Interviewer: The target is the phosphocarrier protein NPr from Enterobacterales: MKTHEVIIRSEEGLHARPAADFVDKSISFTSKITLEKDGEIFNAKSITSVLSMGACKNDKIIIMADGADEAFAIADLTSLLNAVE

The starting minibinder is: GIDALEARIKRAVRRYRRRAPEIRSPRIRRKYLFHLRDGADAMEIFVRIVRRKQADGSATRASVQFAFDDAELLYRFFERKMESIRAEGRAAN

Computed backbone of the complex, before any changes:
Amino acid sequence: MKTHEVIIRSEEGLHARPAADFVDKSISFTSKITLEKDGEIFNAKSITSVLSMGACKNDKIIIMADGADEAFAIADLTSLLNAVE
Amino acid sequence: GIDALEARIKRAVRRYRRRAPEIRSPRIRRKYLFHLRDGADAMEIFVRIVRRKQADGSATRASVQFAFDDAELLYRFFERKMESIRAEGRAAN
Repeated sequence: MKTHEVIIRSEEGLHARPAADFVDKSISFTSKITLEKDGEIFNAKSITSVLSMGACKNDKIIIMADGADEAFAIADLTSLLNAVE
Repeated sequence: GIDALEARIKRAVRRYRRRAPEIRSPRIRRKYLFHLRDGADAMEIFVRIVRRKQADGSATRASVQFAFDDAELLYRFFERKMESIRAEGRAAN
């Protein structure tokens, strides 16, 4: 299992389009992928779960990946969240 | 099914786009148009995900149903967001 913390920098937060891109990428991995915000756990492969997280600018999000491709999942998903404008 | 959901999504997006001038505040109208495009793009991505799973011979029936249900909930989320912004626009008028 691997984890990595990302801070949301976008003024609009993790809004619908980047959230959908994130979920689409998450689905491409076989690893179990979850997100944590303020102690609450969300399913990275569900758009409604990710949107319900309500991630805003400056929120800390922990990406957790557990599986054969966990290292690739962490790298790609971190890059995606860092690119959210 | 997914074809009916997609048609419903497209009609809703067109309807909300036509109503943008009802919001008199330029700031709130810009917010409205941003979220309209943002939500439309997100829903388009999910329609493609559902279709991809339906075409995938190895996908389970439960997995396809989960993706379809998620797309429907995304559509309802989009409607709630757009109506919230419209209410904000009315309060500012």

Designer: All structures and binding effects here are computed estimates, and none has been tested by experiment.

Interviewer: The first mutant has arginine in place of the binder's Glu72, which has no lasting contact with the target. What happens?

Designer: It is predicted to bind better and becomes the best design so far. Arginine makes no lasting contact either, so the contacts don't explain the gain.

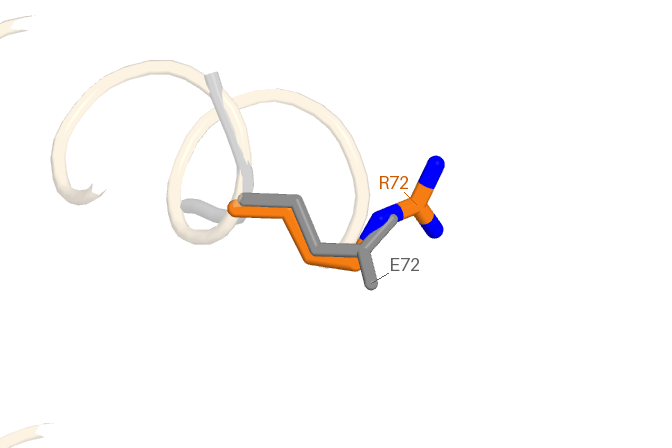
Arginine in place of Glu72, with no target residue near enough to draw; close-ups show old side chains in gray, new ones in orange and target residues in blue. The close-ups each come from a single predicted structure, whose polar contacts are dashed; a bond that most other predictions lack is treated as absent in the text.

Interviewer: What about phenylalanine in place of Ile45, which rests against the target's Ala20 and Asp24?

Designer: That is predicted to be strongly deleterious. No reliable bound arrangement emerges, perhaps because the ring is too bulky to lie against this target helix.

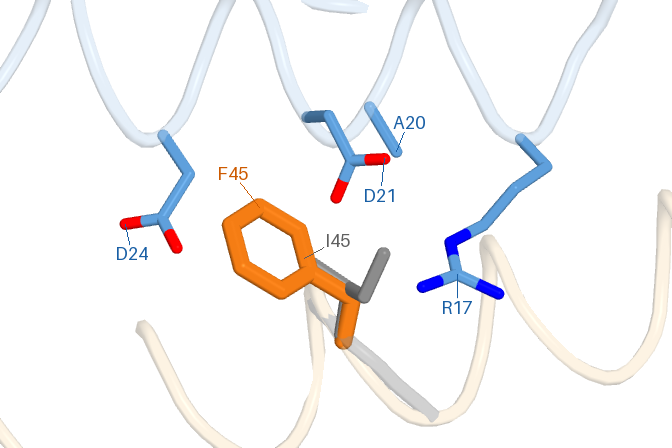
Phenylalanine in place of Ile45, overlaid on the earlier pose, with target Arg17, Ala20, Asp21 and Asp24.

Interviewer: The binder's Asp70 hydrogen-bonds to the target's Ser46 and Thr48, and to the backbone of Ile47 and Thr48. And with threonine in its place?

Designer: The mutant is predicted to bind far worse, and its placement is uncertain. A carboxylate can accept several hydrogen bonds at the start of a helix, which threonine's lone hydroxyl probably cannot match.

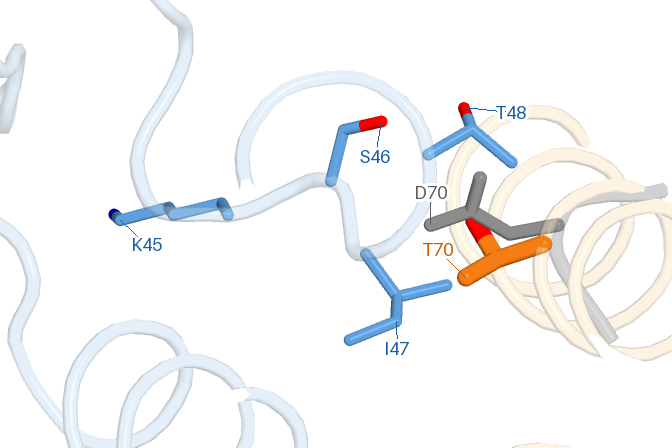
Threonine in place of Asp70, overlaid on the earlier pose, with target Lys45, Ser46, Ile47 and Thr48.

Interviewer: How about asparagine in place of Phe34, which lies against the target's Glu12 and His15?

Designer: This change is predicted to destabilize the complex greatly, leaving no convincing pose. A small polar amide may cover this loop poorly, or may weaken the binder's own helix.

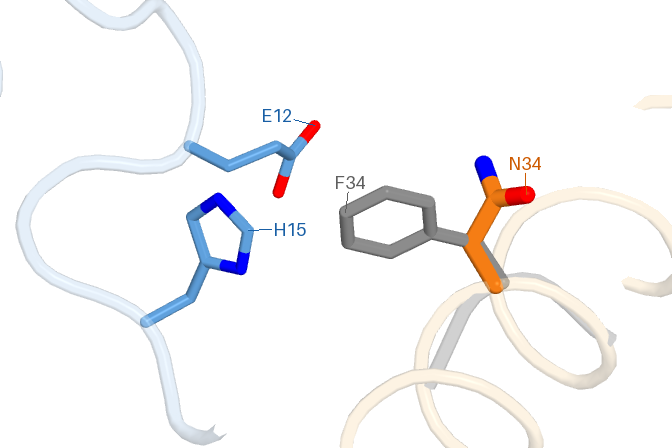
Asparagine in place of Phe34, overlaid on the earlier pose, with target Glu12 and His15.

Interviewer: The binder's Asp38 nestles against the target's His15, Ala16 and Arg17, hydrogen-bonding to His15 and the backbone of the other two. What does valine do in its place?

Designer: It is predicted to bind far worse, with no clear docking position. Valine's side chain cannot form hydrogen bonds, so those target groups would presumably lose their partner.

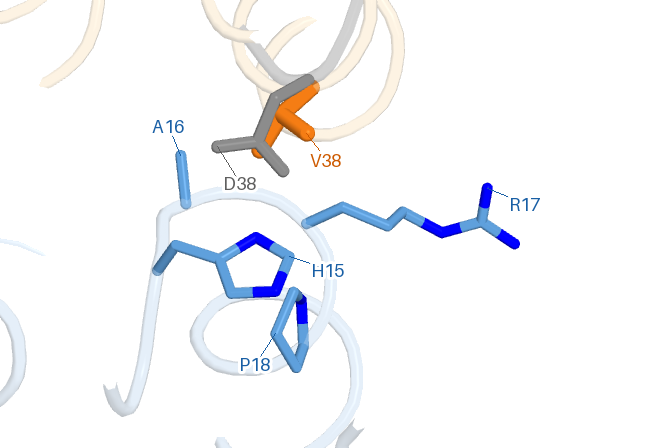
Valine in place of Asp38, overlaid on the earlier pose, with target His15, Ala16, Arg17 and Pro18.

Interviewer: And serine in place of Asp38, at that same set of hydrogen bonds?

Designer: Serine is also predicted to be strongly deleterious, and the pose is unresolved. Polarity alone seems insufficient, as serine is shorter and uncharged.

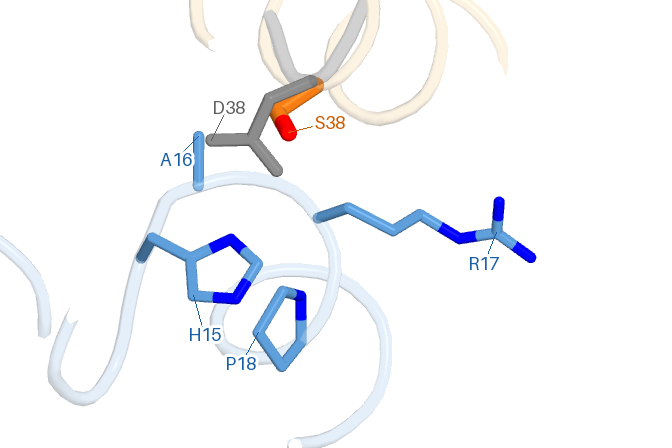
Serine in place of Asp38, overlaid on the earlier pose, with target His15, Ala16, Arg17 and Pro18.

Interviewer: Glutamate in place of Asp38 keeps the charge beside the target's His15, Ala16 and Arg17. How does it fare?

Designer: It is predicted to bind far worse. Glutamate still hydrogen-bonds to His15 and gains a salt bridge with Arg17, but the backbone bonds vanish, and the binder's Asp70 no longer rests against the target's Ser46. The extra carbon probably carries the carboxylate past the backbone amides.

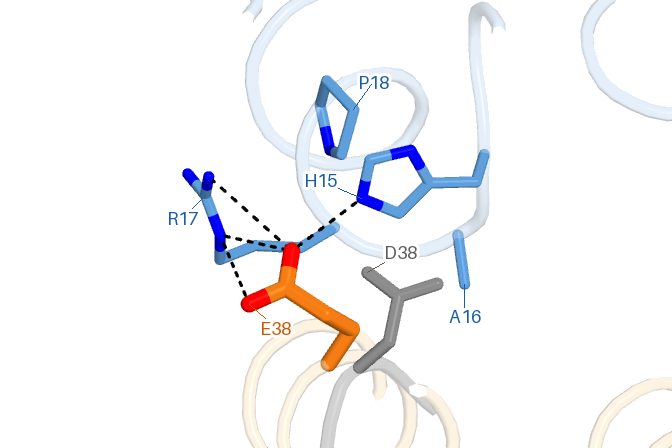
Glutamate in place of Asp38, with target His15, Ala16, Arg17 and Pro18.

Interviewer: What of glycine in place of Leu73, which leans on the target's Thr48?

Designer: That is predicted to stabilize the complex greatly, and it joins Arg72 in the best design so far. Glycine only grazes Thr48. Removing leucine might relieve crowding, though the contacts don't establish a cause.

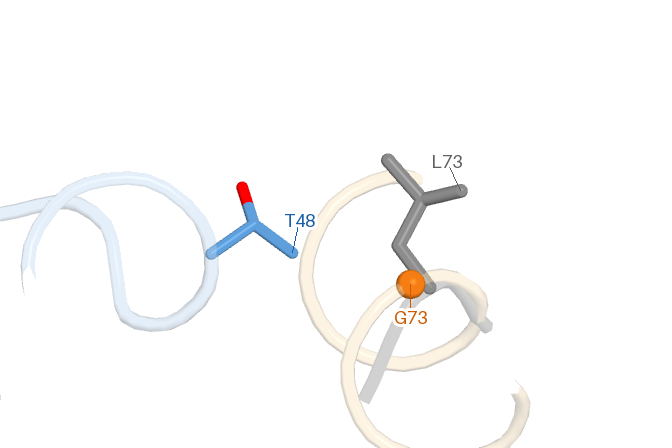
Glycine in place of Leu73, with target Thr48.

Interviewer: Now take glycine in place of Asp41, which lies against the target's Arg17 and forms a salt bridge with it.

Designer: The mutant is predicted to bind worse. Glycine hardly reaches Arg17, and the lost charge pairing is the likely cost.

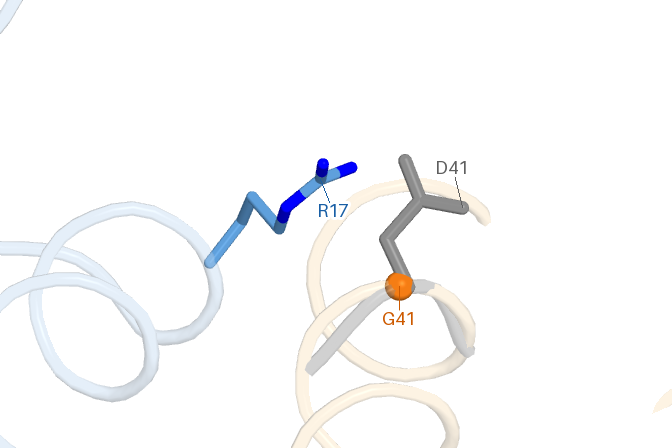
Glycine in place of Asp41, with target Arg17.

Interviewer: With Gly73 present, what about valine in place of Asp38, the hydrogen-bond partner of the target's His15, Ala16 and Arg17?

Designer: Again it is predicted to be strongly deleterious. Valine touches only Ala16 and makes none of those bonds, which likely explains the drop.

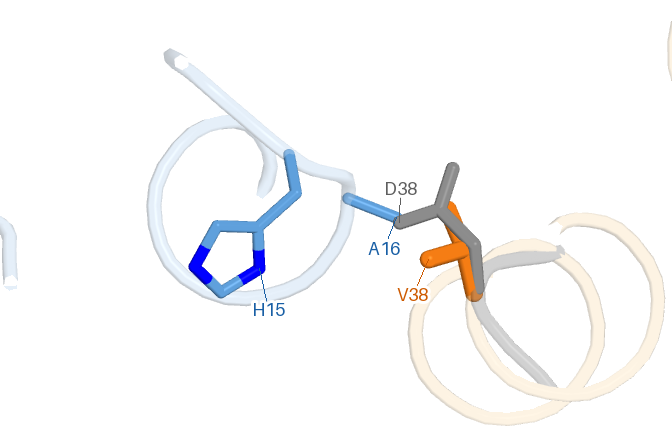
Valine in place of Asp38, with the earlier binder overlaid on the new pose and target His15 and Ala16.

Interviewer: The binder's Ala42 sits against the target's Ala16. What happens with tyrosine in its place?

Designer: Tyrosine is predicted to destabilize the complex severely, and no trustworthy pose appears. Two facing alanines suggest a close approach with no room for a ring.

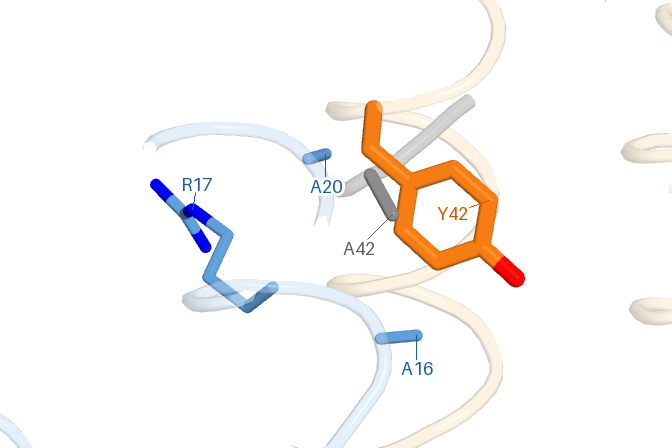
Tyrosine in place of Ala42, with target Ala16, Arg17 and Ala20.

Interviewer: And valine in place of Ile45, which now touches the target's Arg17 and Ala20?

Designer: That is predicted to be neutral, so isoleucine stays. Valine keeps both contacts, although the binder's Asp38 loses its packing against Arg17. A compact branched side chain seems to be enough here.

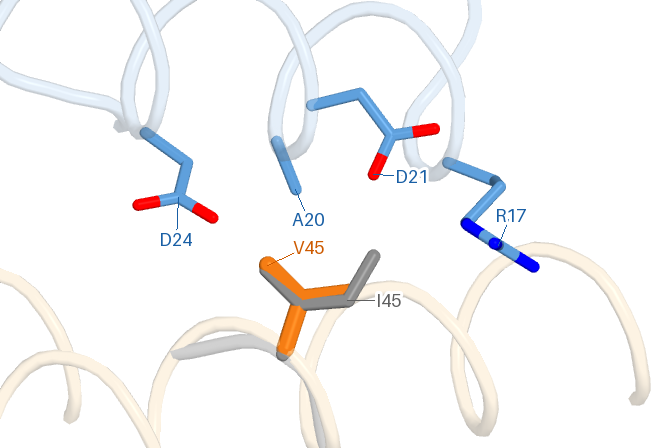
Valine in place of Ile45, with target Arg17, Ala20, Asp21 and Asp24.

Interviewer: What does threonine in place of Asp70 do alongside Gly73? The aspartate still hydrogen-bonds to the target's Ser46, Ile47 and Thr48.

Designer: As before, it is predicted to bind far worse, without a dependable pose. The carboxylate appears necessary with either neighbor at position 73.

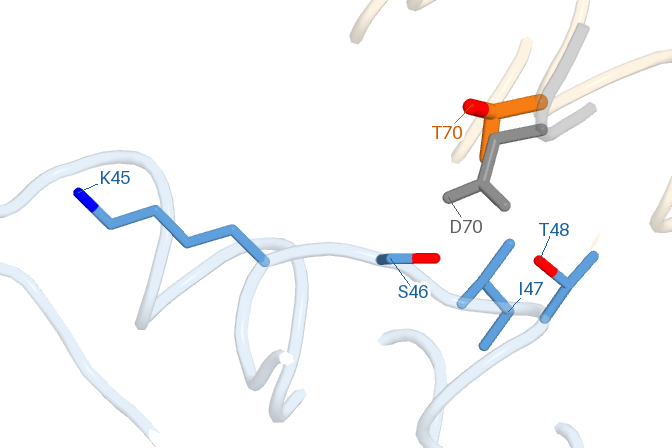
Threonine in place of Asp70, with target Lys45, Ser46, Ile47 and Thr48.

Interviewer: How about alanine in place of Asp41, the salt-bridge partner of the target's Arg17?

Designer: This change is predicted to be deleterious. Alanine touches Arg17 but cannot pair with its charge. Since alanine suits helices well, the missing salt bridge explains this result and glycine's better than added flexibility does.

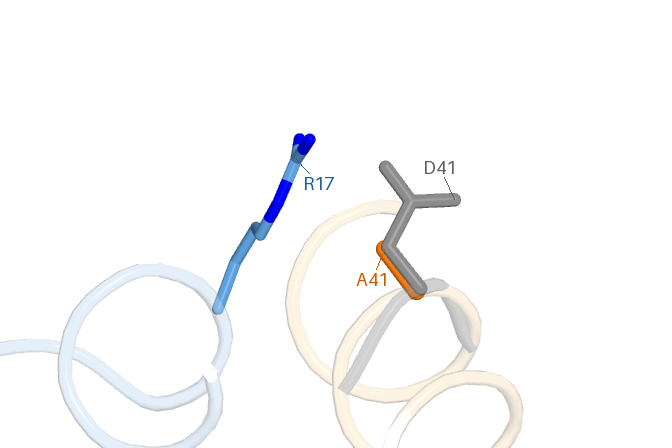
Alanine in place of Asp41, with target Arg17.

Interviewer: The binder's Ile49 rests against the target's Asp24. What about lysine in its place?

Designer: It is predicted to bind far worse, and its position on the target is unclear. Despite the nearby acid, this spot may need nonpolar packing, and the binder's Arg52 already pairs with Asp24.

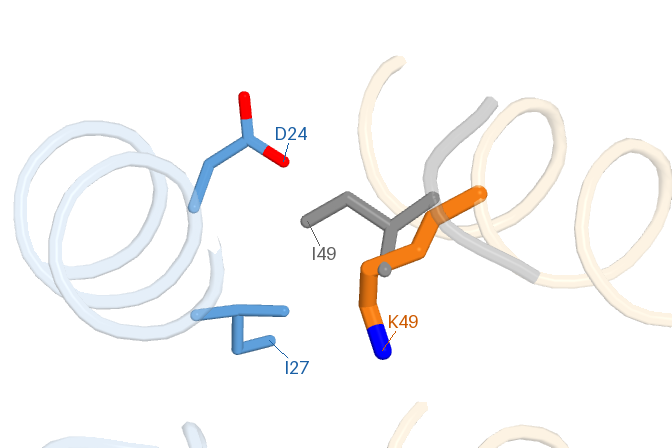
Lysine in place of Ile49, with target Asp24 and Ile27.

Interviewer: And leucine in place of Phe34, against the target's Glu12 and His15?

Designer: Leucine is predicted to be neutral and is not carried forward. It makes no persistent target contact, so the ring's contacts look dispensable, and their loss alone cannot explain the asparagine result.

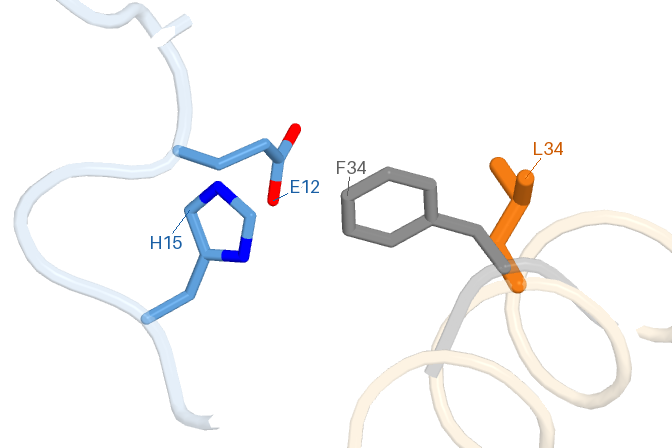
Leucine in place of Phe34, with target Glu12 and His15.

Interviewer: What does leucine do in place of Ala42, opposite the target's Ala16?

Designer: It is predicted to destabilize the complex greatly, with no credible docking. As with tyrosine, the likely problem is bulk.

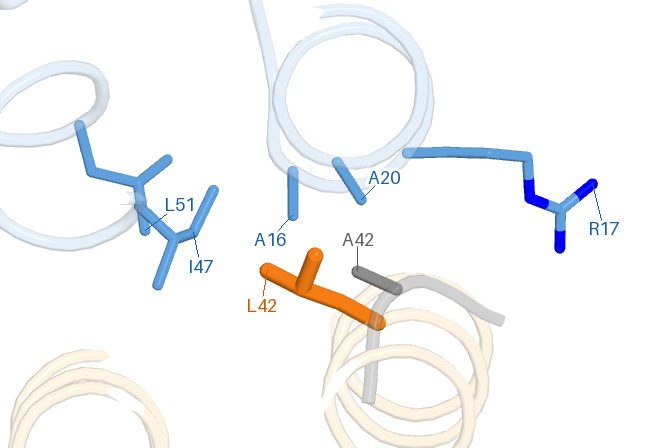
Leucine in place of Ala42, with target Ala16, Arg17, Ala20, Ile47 and Leu51.

Interviewer: Consider tyrosine in place of Asp38, where the carboxylate bonds to the target's His15 and the backbone of Ala16 and Arg17.

Designer: The mutant is predicted to bind far worse. Tyrosine lies against His15 and Arg17 without hydrogen-bonding to them, and packing apparently cannot substitute for those bonds.

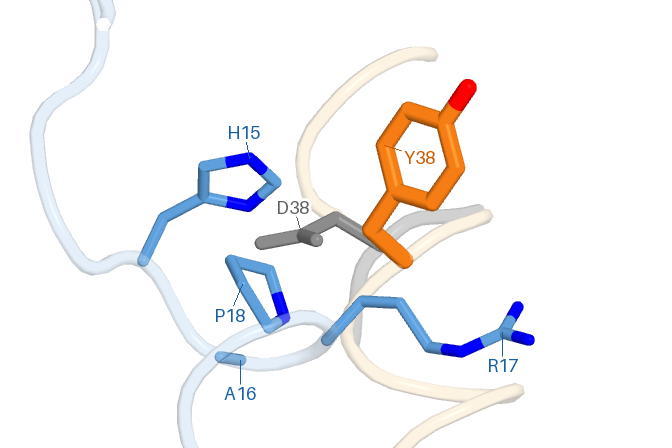
Tyrosine in place of Asp38, with target His15, Ala16, Arg17 and Pro18.

Interviewer: And histidine in place of Phe34, beside the target's Glu12 and His15?

Designer: It is predicted to bind about as well, so phenylalanine stays. Histidine touches and hydrogen-bonds to Glu12 but loses His15, perhaps an even trade.

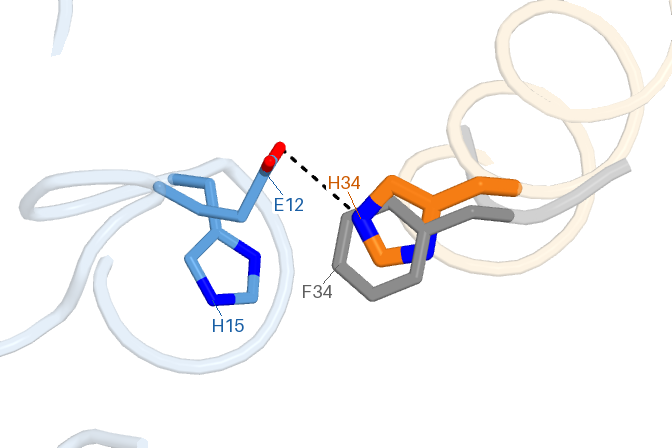
Histidine in place of Phe34, with target Glu12 and His15.

Interviewer: Which design is best overall?

Designer: The one with arginine in place of Glu72 and glycine in place of Leu73. It is predicted to bind far better than the start, with a confidently modeled interface. Its sequence is: GIDALEARIKRAVRRYRRRAPEIRSPRIRRKYLFHLRDGADAMEIFVRIVRRKQADGSATRASVQFAFDDARGLYRFFERKMESIRAEGRAAN

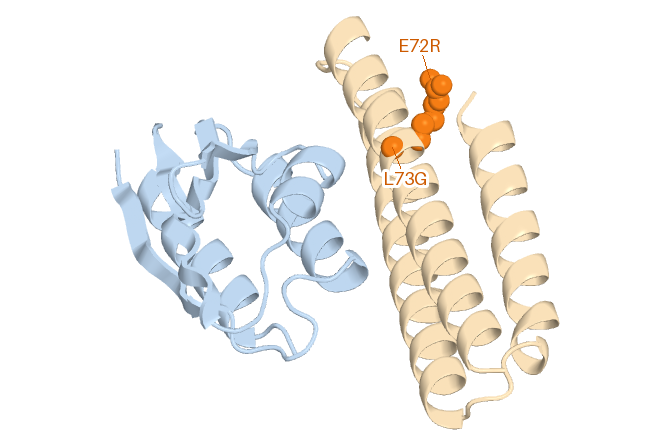
The final complex, with the target pale blue, the binder pale orange and the changed positions as orange spheres.

Interviewer: What does this target want from a binder?

Designer: The predictions favor aspartates at binder positions 38 and 70, each meeting backbone amides at the start of a target helix. At 38, even glutamate is a poor substitute. They also favor Asp41 paired with the target's Arg17, small Ala42 opposite its Ala16, isoleucine or valine at 45, and isoleucine at 49. Position 34 accepts phenylalanine, leucine or histidine. Arg72 and Gly73 are favored for reasons the contacts leave open.

The binder's Phe46, Leu74 and Phe77 cover the target's nonpolar Val23, Ile47 and Leu51, while Phe66 meets Ser46 and Arg52 pairs with Asp24, though none of these binder positions is varied here. The predictions argue against replacing the three interface aspartates, adding bulk at 42 or 45, and putting lysine at 49 or asparagine at 34.